Designing an antibody Fv against a phage GP46 family protein

The target is a phage GP46 family protein from Brevibacillus, possibly just one domain of it.

Target sequence: MDPIINYPSGYALNDTGNLKKWTTDKEKLRQRLMNRLIMRRGVAAIPGYGEAGSRLYLLNKEKPSQRERRSWEYVDEALQPEVEMGQITKVFQVMLNEKEMGKYTLAVAVELPDGDILDLEVPNVGT

Starting Fv: VH: QVQLKESGPGLVAPSQSLSITCTVSGFSLSDKHYHWVRQPPGKGLEWLGIIFKTGTKFYDSALMSRLSISKDNSKSQVFLKMNSLQSTDTAMYYCASPPPSGGILFSYWGQGTLVTVSA VL: DVLMTQTPLSLPVSLGDQASISCRSSQILQYGNGDADLEWYLQKPGQSPKLLIYKASNRFSGVPDRFSGSGSGTDFTLKISGVEAEDLGVYYCFQTFSNPMTFGGGTQLEIK

The site spans a helical patch, including Glu68, Arg69, Trp72 and Asp76, and strands running from Lys90 to Asn97 and between Thr105 and Glu121. Residues marked VH or VL are the antibody's, numbered sequentially along each chain; all others are the target's. Every structure and outcome here is a computer prediction, not a laboratory measurement. The reference is the best design so far.

Round 1. Is the VH Ser101Trp/VL Asp37Leu variant predicted to bind worse than the starting design? Result: No, far better, and it becomes the reference. VH Ser101 only grazes Asp116 and Ile117, whereas the tryptophan's backbone hydrogen-bonds to that of Ile117. VL Leu37 packs against Phe92 and Gln93, which the aspartate scarcely reaches. A hydrophobic side chain plausibly suits this aromatic neighbourhood, though either mutation could drive the gain.

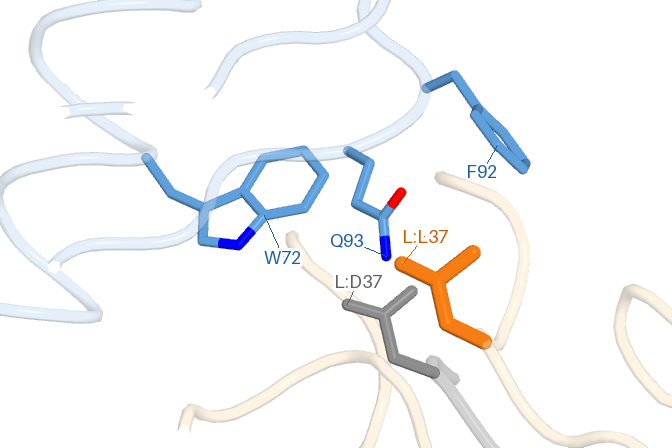
VL Asp37Leu beside Trp72, Phe92 and Gln93, with the old side chain gray, the new one orange and target residues blue. The close-ups each come from a single predicted structure, whose polar contacts are dashed; the text counts only contacts that most of the models share.

Round 2. Would you expect VH Phe58Leu/VL Gln30Gly to destabilise the complex? Result: Yes, it is likely destabilised greatly. VH Leu58 keeps the ring's contacts with Met95 and Asn97 but misses Ala107. VL position 30 loses its backbone hydrogen bond to Arg69, perhaps because glycine loosens the loop.

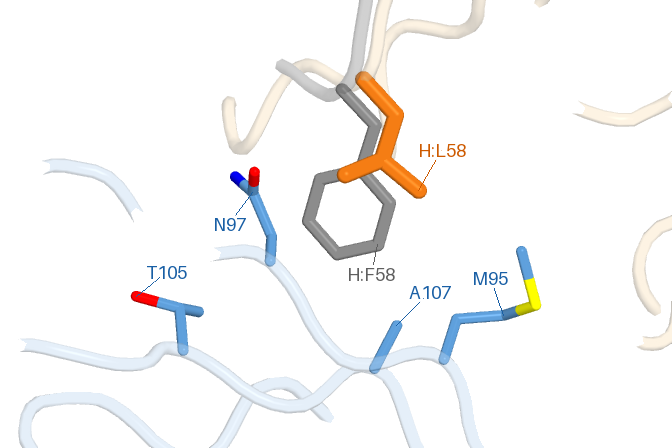
VH Phe58Leu with Met95, Asn97, Thr105 and Ala107.

Round 3. Does VH Thr56Leu/VL Tyr31Phe weaken predicted binding? Result: Yes, it does. VH Leu56 adds packing against Thr105 and Ala107 but cannot make threonine's hydrogen bond to Glu121. VL Phe31 lies against Trp72, Glu73 and Asp76, as the tyrosine does. Removing hydroxyls beside acidic residues may be the cost; VL Asn99 also loses its hydrogen bonds to Leu96 and Asn97.

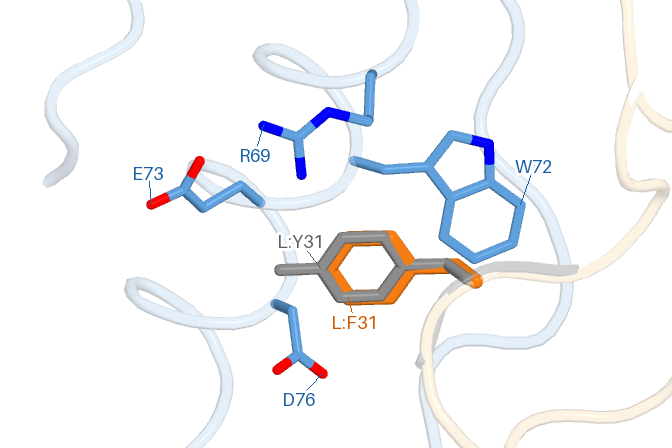
VL Tyr31Phe with Arg69, Trp72, Glu73 and Asp76.

Round 4. Is VH Phe58Trp/VL Phe97Met predicted to bind worse than the reference? Result: Yes, far worse. In the reference, VH Phe58 covers Met95, Asn97 and Ala107, while VL Phe97 rests on Arg69 and Trp72. The variant cannot be placed reliably, so there are no new contacts to explain the loss.

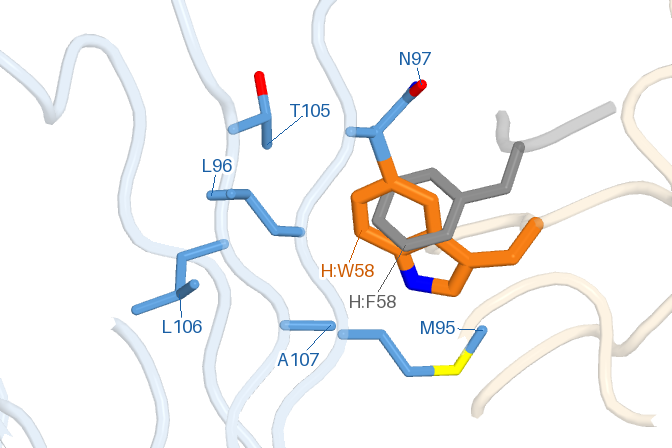
VH Phe58Trp with Met95, Leu96, Asn97, Thr105, Leu106 and Ala107.

Round 5. Would you expect VL Thr96Ile/Met101Arg to destabilise the complex? Result: Yes, likely by a wide margin. VL Thr96 hydrogen-bonds to Gln93, and VL Met101 packs against Met95. Isoleucine removes a hydroxyl and arginine brings charge to a hydrophobic contact, but with no trustworthy model of this complex, both explanations are conjecture.

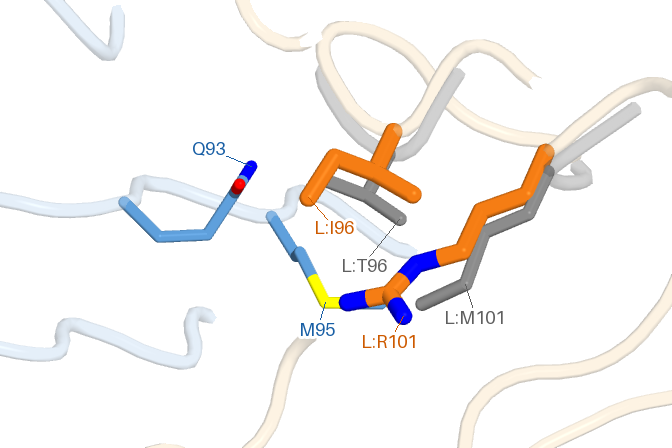
VL Thr96Ile/Met101Arg with Gln93 and Met95.

Round 6. Does VH His33Tyr/VL Ser98Tyr weaken predicted binding? Result: Yes, it does. VH Tyr33 preserves histidine's hydrogen bond and packing with Asp119. VL Tyr98 trades serine's hydrogen bond to Glu68 for one to Arg69, and packs against both. Elsewhere, VL Leu37 loses Phe92, so the larger rings may disturb the fit, though the contacts give no clear cause.

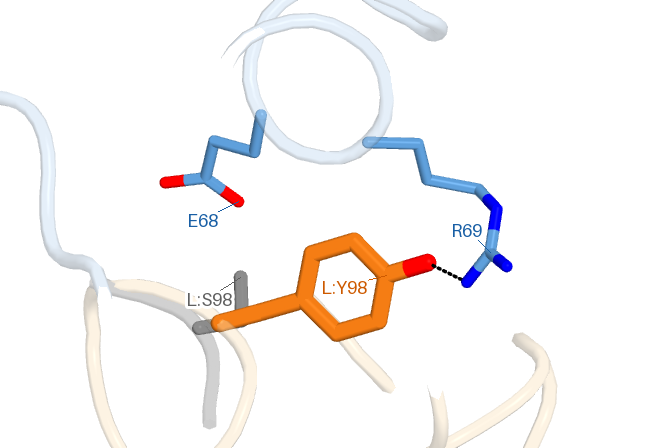
VL Ser98Tyr with Glu68 and Arg69.

Round 7. Is VH Gly103Arg/VL Tyr31Arg predicted to bind worse than the reference? Result: No, better, and it becomes the new reference. VL Arg31 keeps tyrosine's packing against Trp72, forms a salt bridge with Asp76 and hydrogen-bonds to the Val91 backbone. VH position 103 stays peripheral, brushing Glu111 instead of Phe92 and Ile117. The pose shifts, bringing VH Ile50 and VH Phe52 onto Met95. Charge pairing is an appealing explanation, but neither mutation is tested alone.

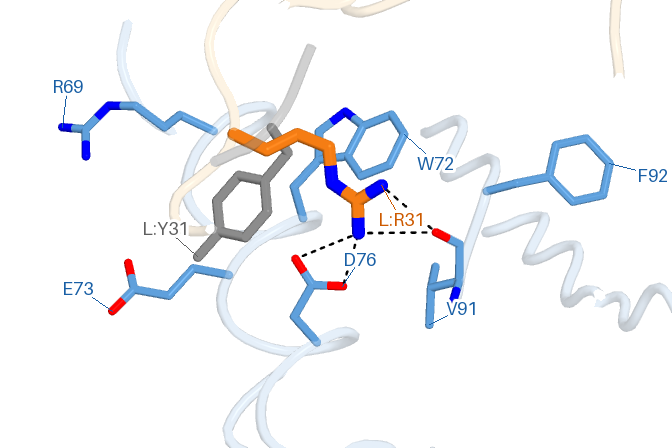
VL Tyr31Arg with Arg69, Trp72, Glu73, Asp76, Val91 and Phe92.

Round 8. Would you expect VH Phe52Ile/VL Phe97Met to destabilise the complex? Result: Yes, likely severely. VH Phe52 spans Met95, Ala107 and Asp119; isoleucine loses Met95 and hardly reaches the others. VH Lys53 also loses its salt bridge with Asp116. VL Met97 retains the ring's contacts with Arg69 and Trp72, so the visible damage is mainly in VH, although methionine may still fit less well.

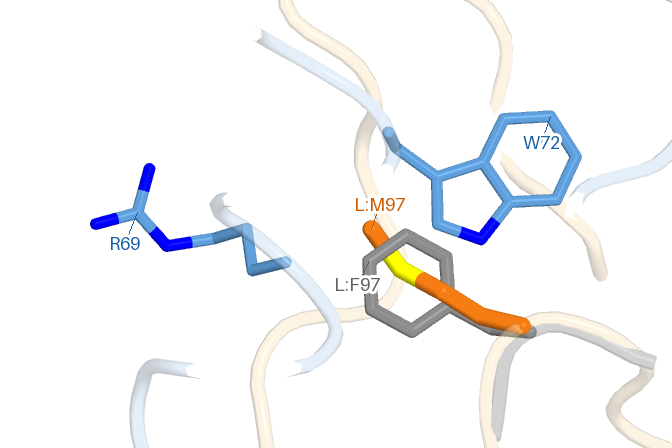
VL Phe97Met with Arg69 and Trp72.

Round 9. Does VH Phe52Leu/VL Leu37Phe weaken predicted binding? Result: Yes, greatly. The pose changes: VH Leu52 sits against Ile117 and Asp119, away from Met95 and Ala107, and VL position 37 leaves Trp72 for Lys90. VH Ile50 loses Met95 too. Both mutations remain hydrophobic, which suggests that shape matters as well.

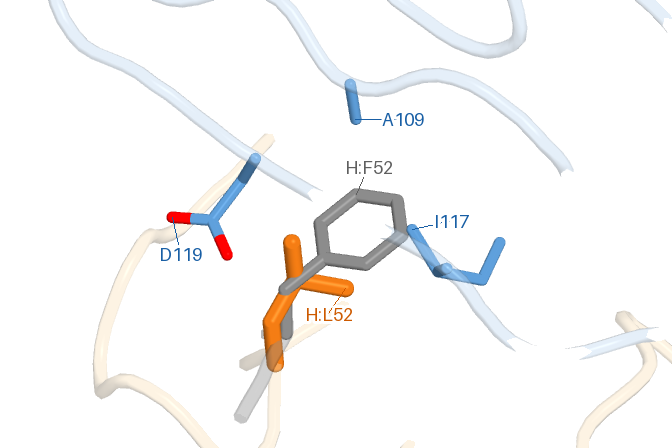
VH Phe52Leu with Ala109, Ile117 and Asp119, the old binder laid onto the new pose.

Round 10. Is VH Lys53Arg/VL Arg31Phe predicted to bind worse than the reference? Result: Yes, worse. VH Lys53 pairs with Asp116 and hydrogen-bonds to the Ile117 backbone. In a shifted pose, the arginine pairs with Asp119 instead and approaches the similarly charged Arg30. VL Phe31 packs against the helix but gives up the Asp76 salt bridge and Val91 hydrogen bond. Either change could be costly.

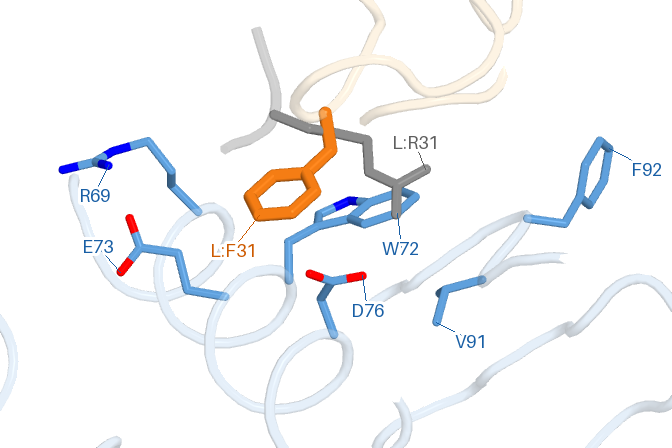
VL Arg31Phe with Arg69, Trp72, Glu73, Asp76, Val91 and Phe92.

Round 11. Would you expect VL Leu37Asp/Phe97Ser to destabilise the complex? Result: Yes, it is likely much less stable. VL Ser97 loses the ring's packing against Arg69 and Trp72. VL Asp37 also leaves Trp72, gaining a salt bridge with Lys90 but sitting near the negative Glu111. The Fv shifts, and the new ion pair apparently cannot repay the lost packing.

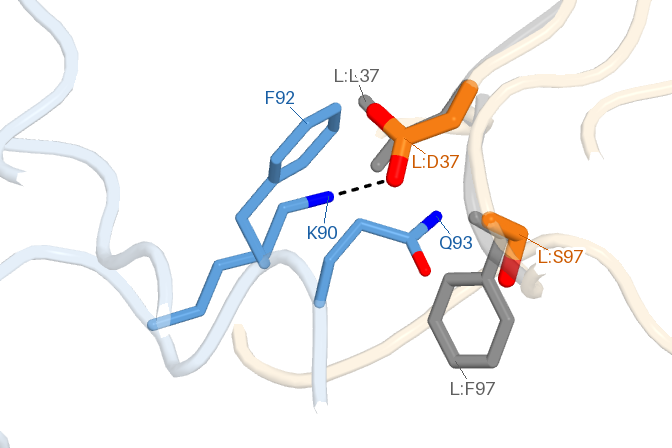
VL Leu37Asp/Phe97Ser with Lys90, Phe92 and Gln93, the old binder laid onto the new pose.

Round 12. Does VL Phe97Leu/Asn99Tyr weaken predicted binding? Result: Yes, sharply. The mutations remove the ring lying against Arg69 and Trp72, and an asparagine that touches Met95 and hydrogen-bonds to the Leu96 backbone. Tyrosine may be too bulky there, but the variant's placement is too uncertain to tell.

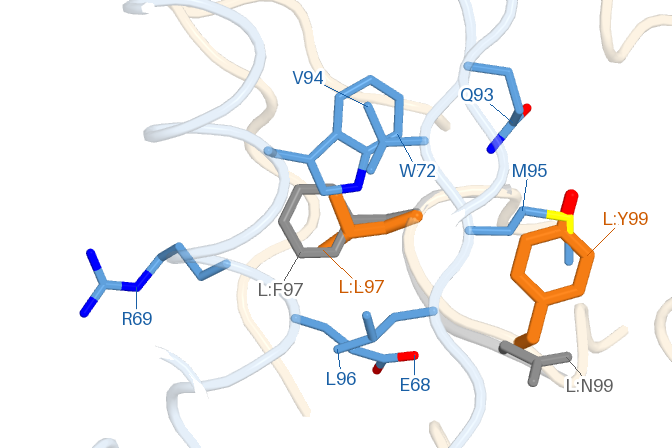
VL Phe97Leu/Asn99Tyr with Glu68, Arg69, Trp72 and Gln93 to Leu96, the variant laid onto the earlier design's pose.

Round 13. Is VL Arg31Trp/Met101Gln predicted to bind worse than the reference? Result: Yes, far worse. VL Trp31 spreads over Arg69, Trp72, Glu73 and Asp76 but lacks arginine's salt bridge and hydrogen bond. Polar VL Gln101 only skims Met95, where methionine packs, and the pose moves. Broader aromatic contact seemingly does not offset these losses.

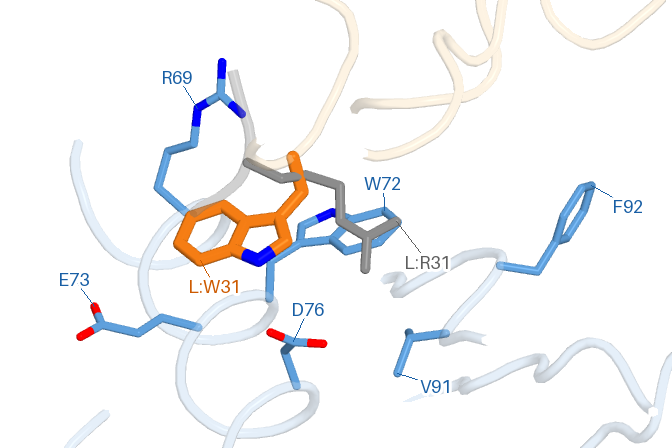
VL Arg31Trp with Arg69, Trp72, Glu73, Asp76, Val91 and Phe92.

Round 14. Would you expect VH Phe52Leu/VL Asn99Gln to destabilise the complex? Result: Yes, likely to a large degree. VH Leu52 makes only glancing contact with the ring's partners, Met95, Ala107 and Asp119, and VH Thr54 loses its hydrogen bonds to Asp119. VL Gln99 keeps its contacts with Glu68 and Met95 but loses the bond to Leu96, perhaps because it is longer.

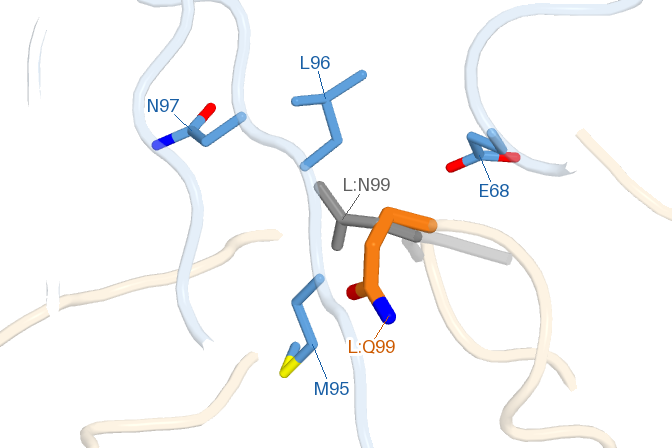
VL Asn99Gln with Glu68, Met95, Leu96 and Asn97.

The best design is that of round 7, carrying VH Ser101Trp/Gly103Arg and VL Tyr31Arg/Asp37Leu. Its interface is modelled with confidence, and it is predicted to bind far better than the starting Fv.

Final Fv: VH: QVQLKESGPGLVAPSQSLSITCTVSGFSLSDKHYHWVRQPPGKGLEWLGIIFKTGTKFYDSALMSRLSISKDNSKSQVFLKMNSLQSTDTAMYYCASPPPWGRILFSYWGQGTLVTVSA VL: DVLMTQTPLSLPVSLGDQASISCRSSQILQRGNGDALLEWYLQKPGQSPKLLIYKASNRFSGVPDRFSGSGSGTDFTLKISGVEAEDLGVYYCFQTFSNPMTFGGGTQLEIK

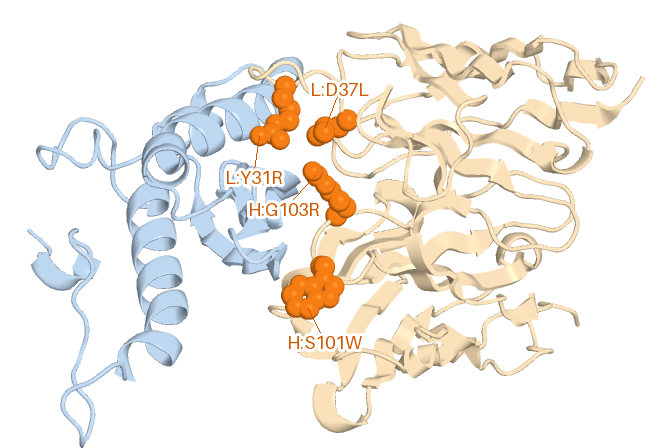
The final complex, target pale blue and binder pale orange, with side chains that differ from the start as orange spheres.

So what does this target want? Since mutations come in pairs, each preference is an inference. On the strands, the predictions favor hydrophobic cover for Met95 and Ala107: phenylalanines at VH 52 and 58, supported at Met95 by VH Ile50 and VL Met101. Around them they favor polar partners: VH Lys53 for Asp116, VH Thr54 for Asp119, VH Thr56 for Glu121, and compact VL Thr96 and VL Asn99 for Gln93 and the Leu96 backbone.

At the helix, they favor VL Phe97 and VL Leu37 against Trp72, a small VL Ser98 beside Glu68, and a long, positive VL Arg31 reaching Asp76. They argue against replacing the three phenylalanines, making VL 101 polar, or trading hydrogen bonds and salt bridges for bulk.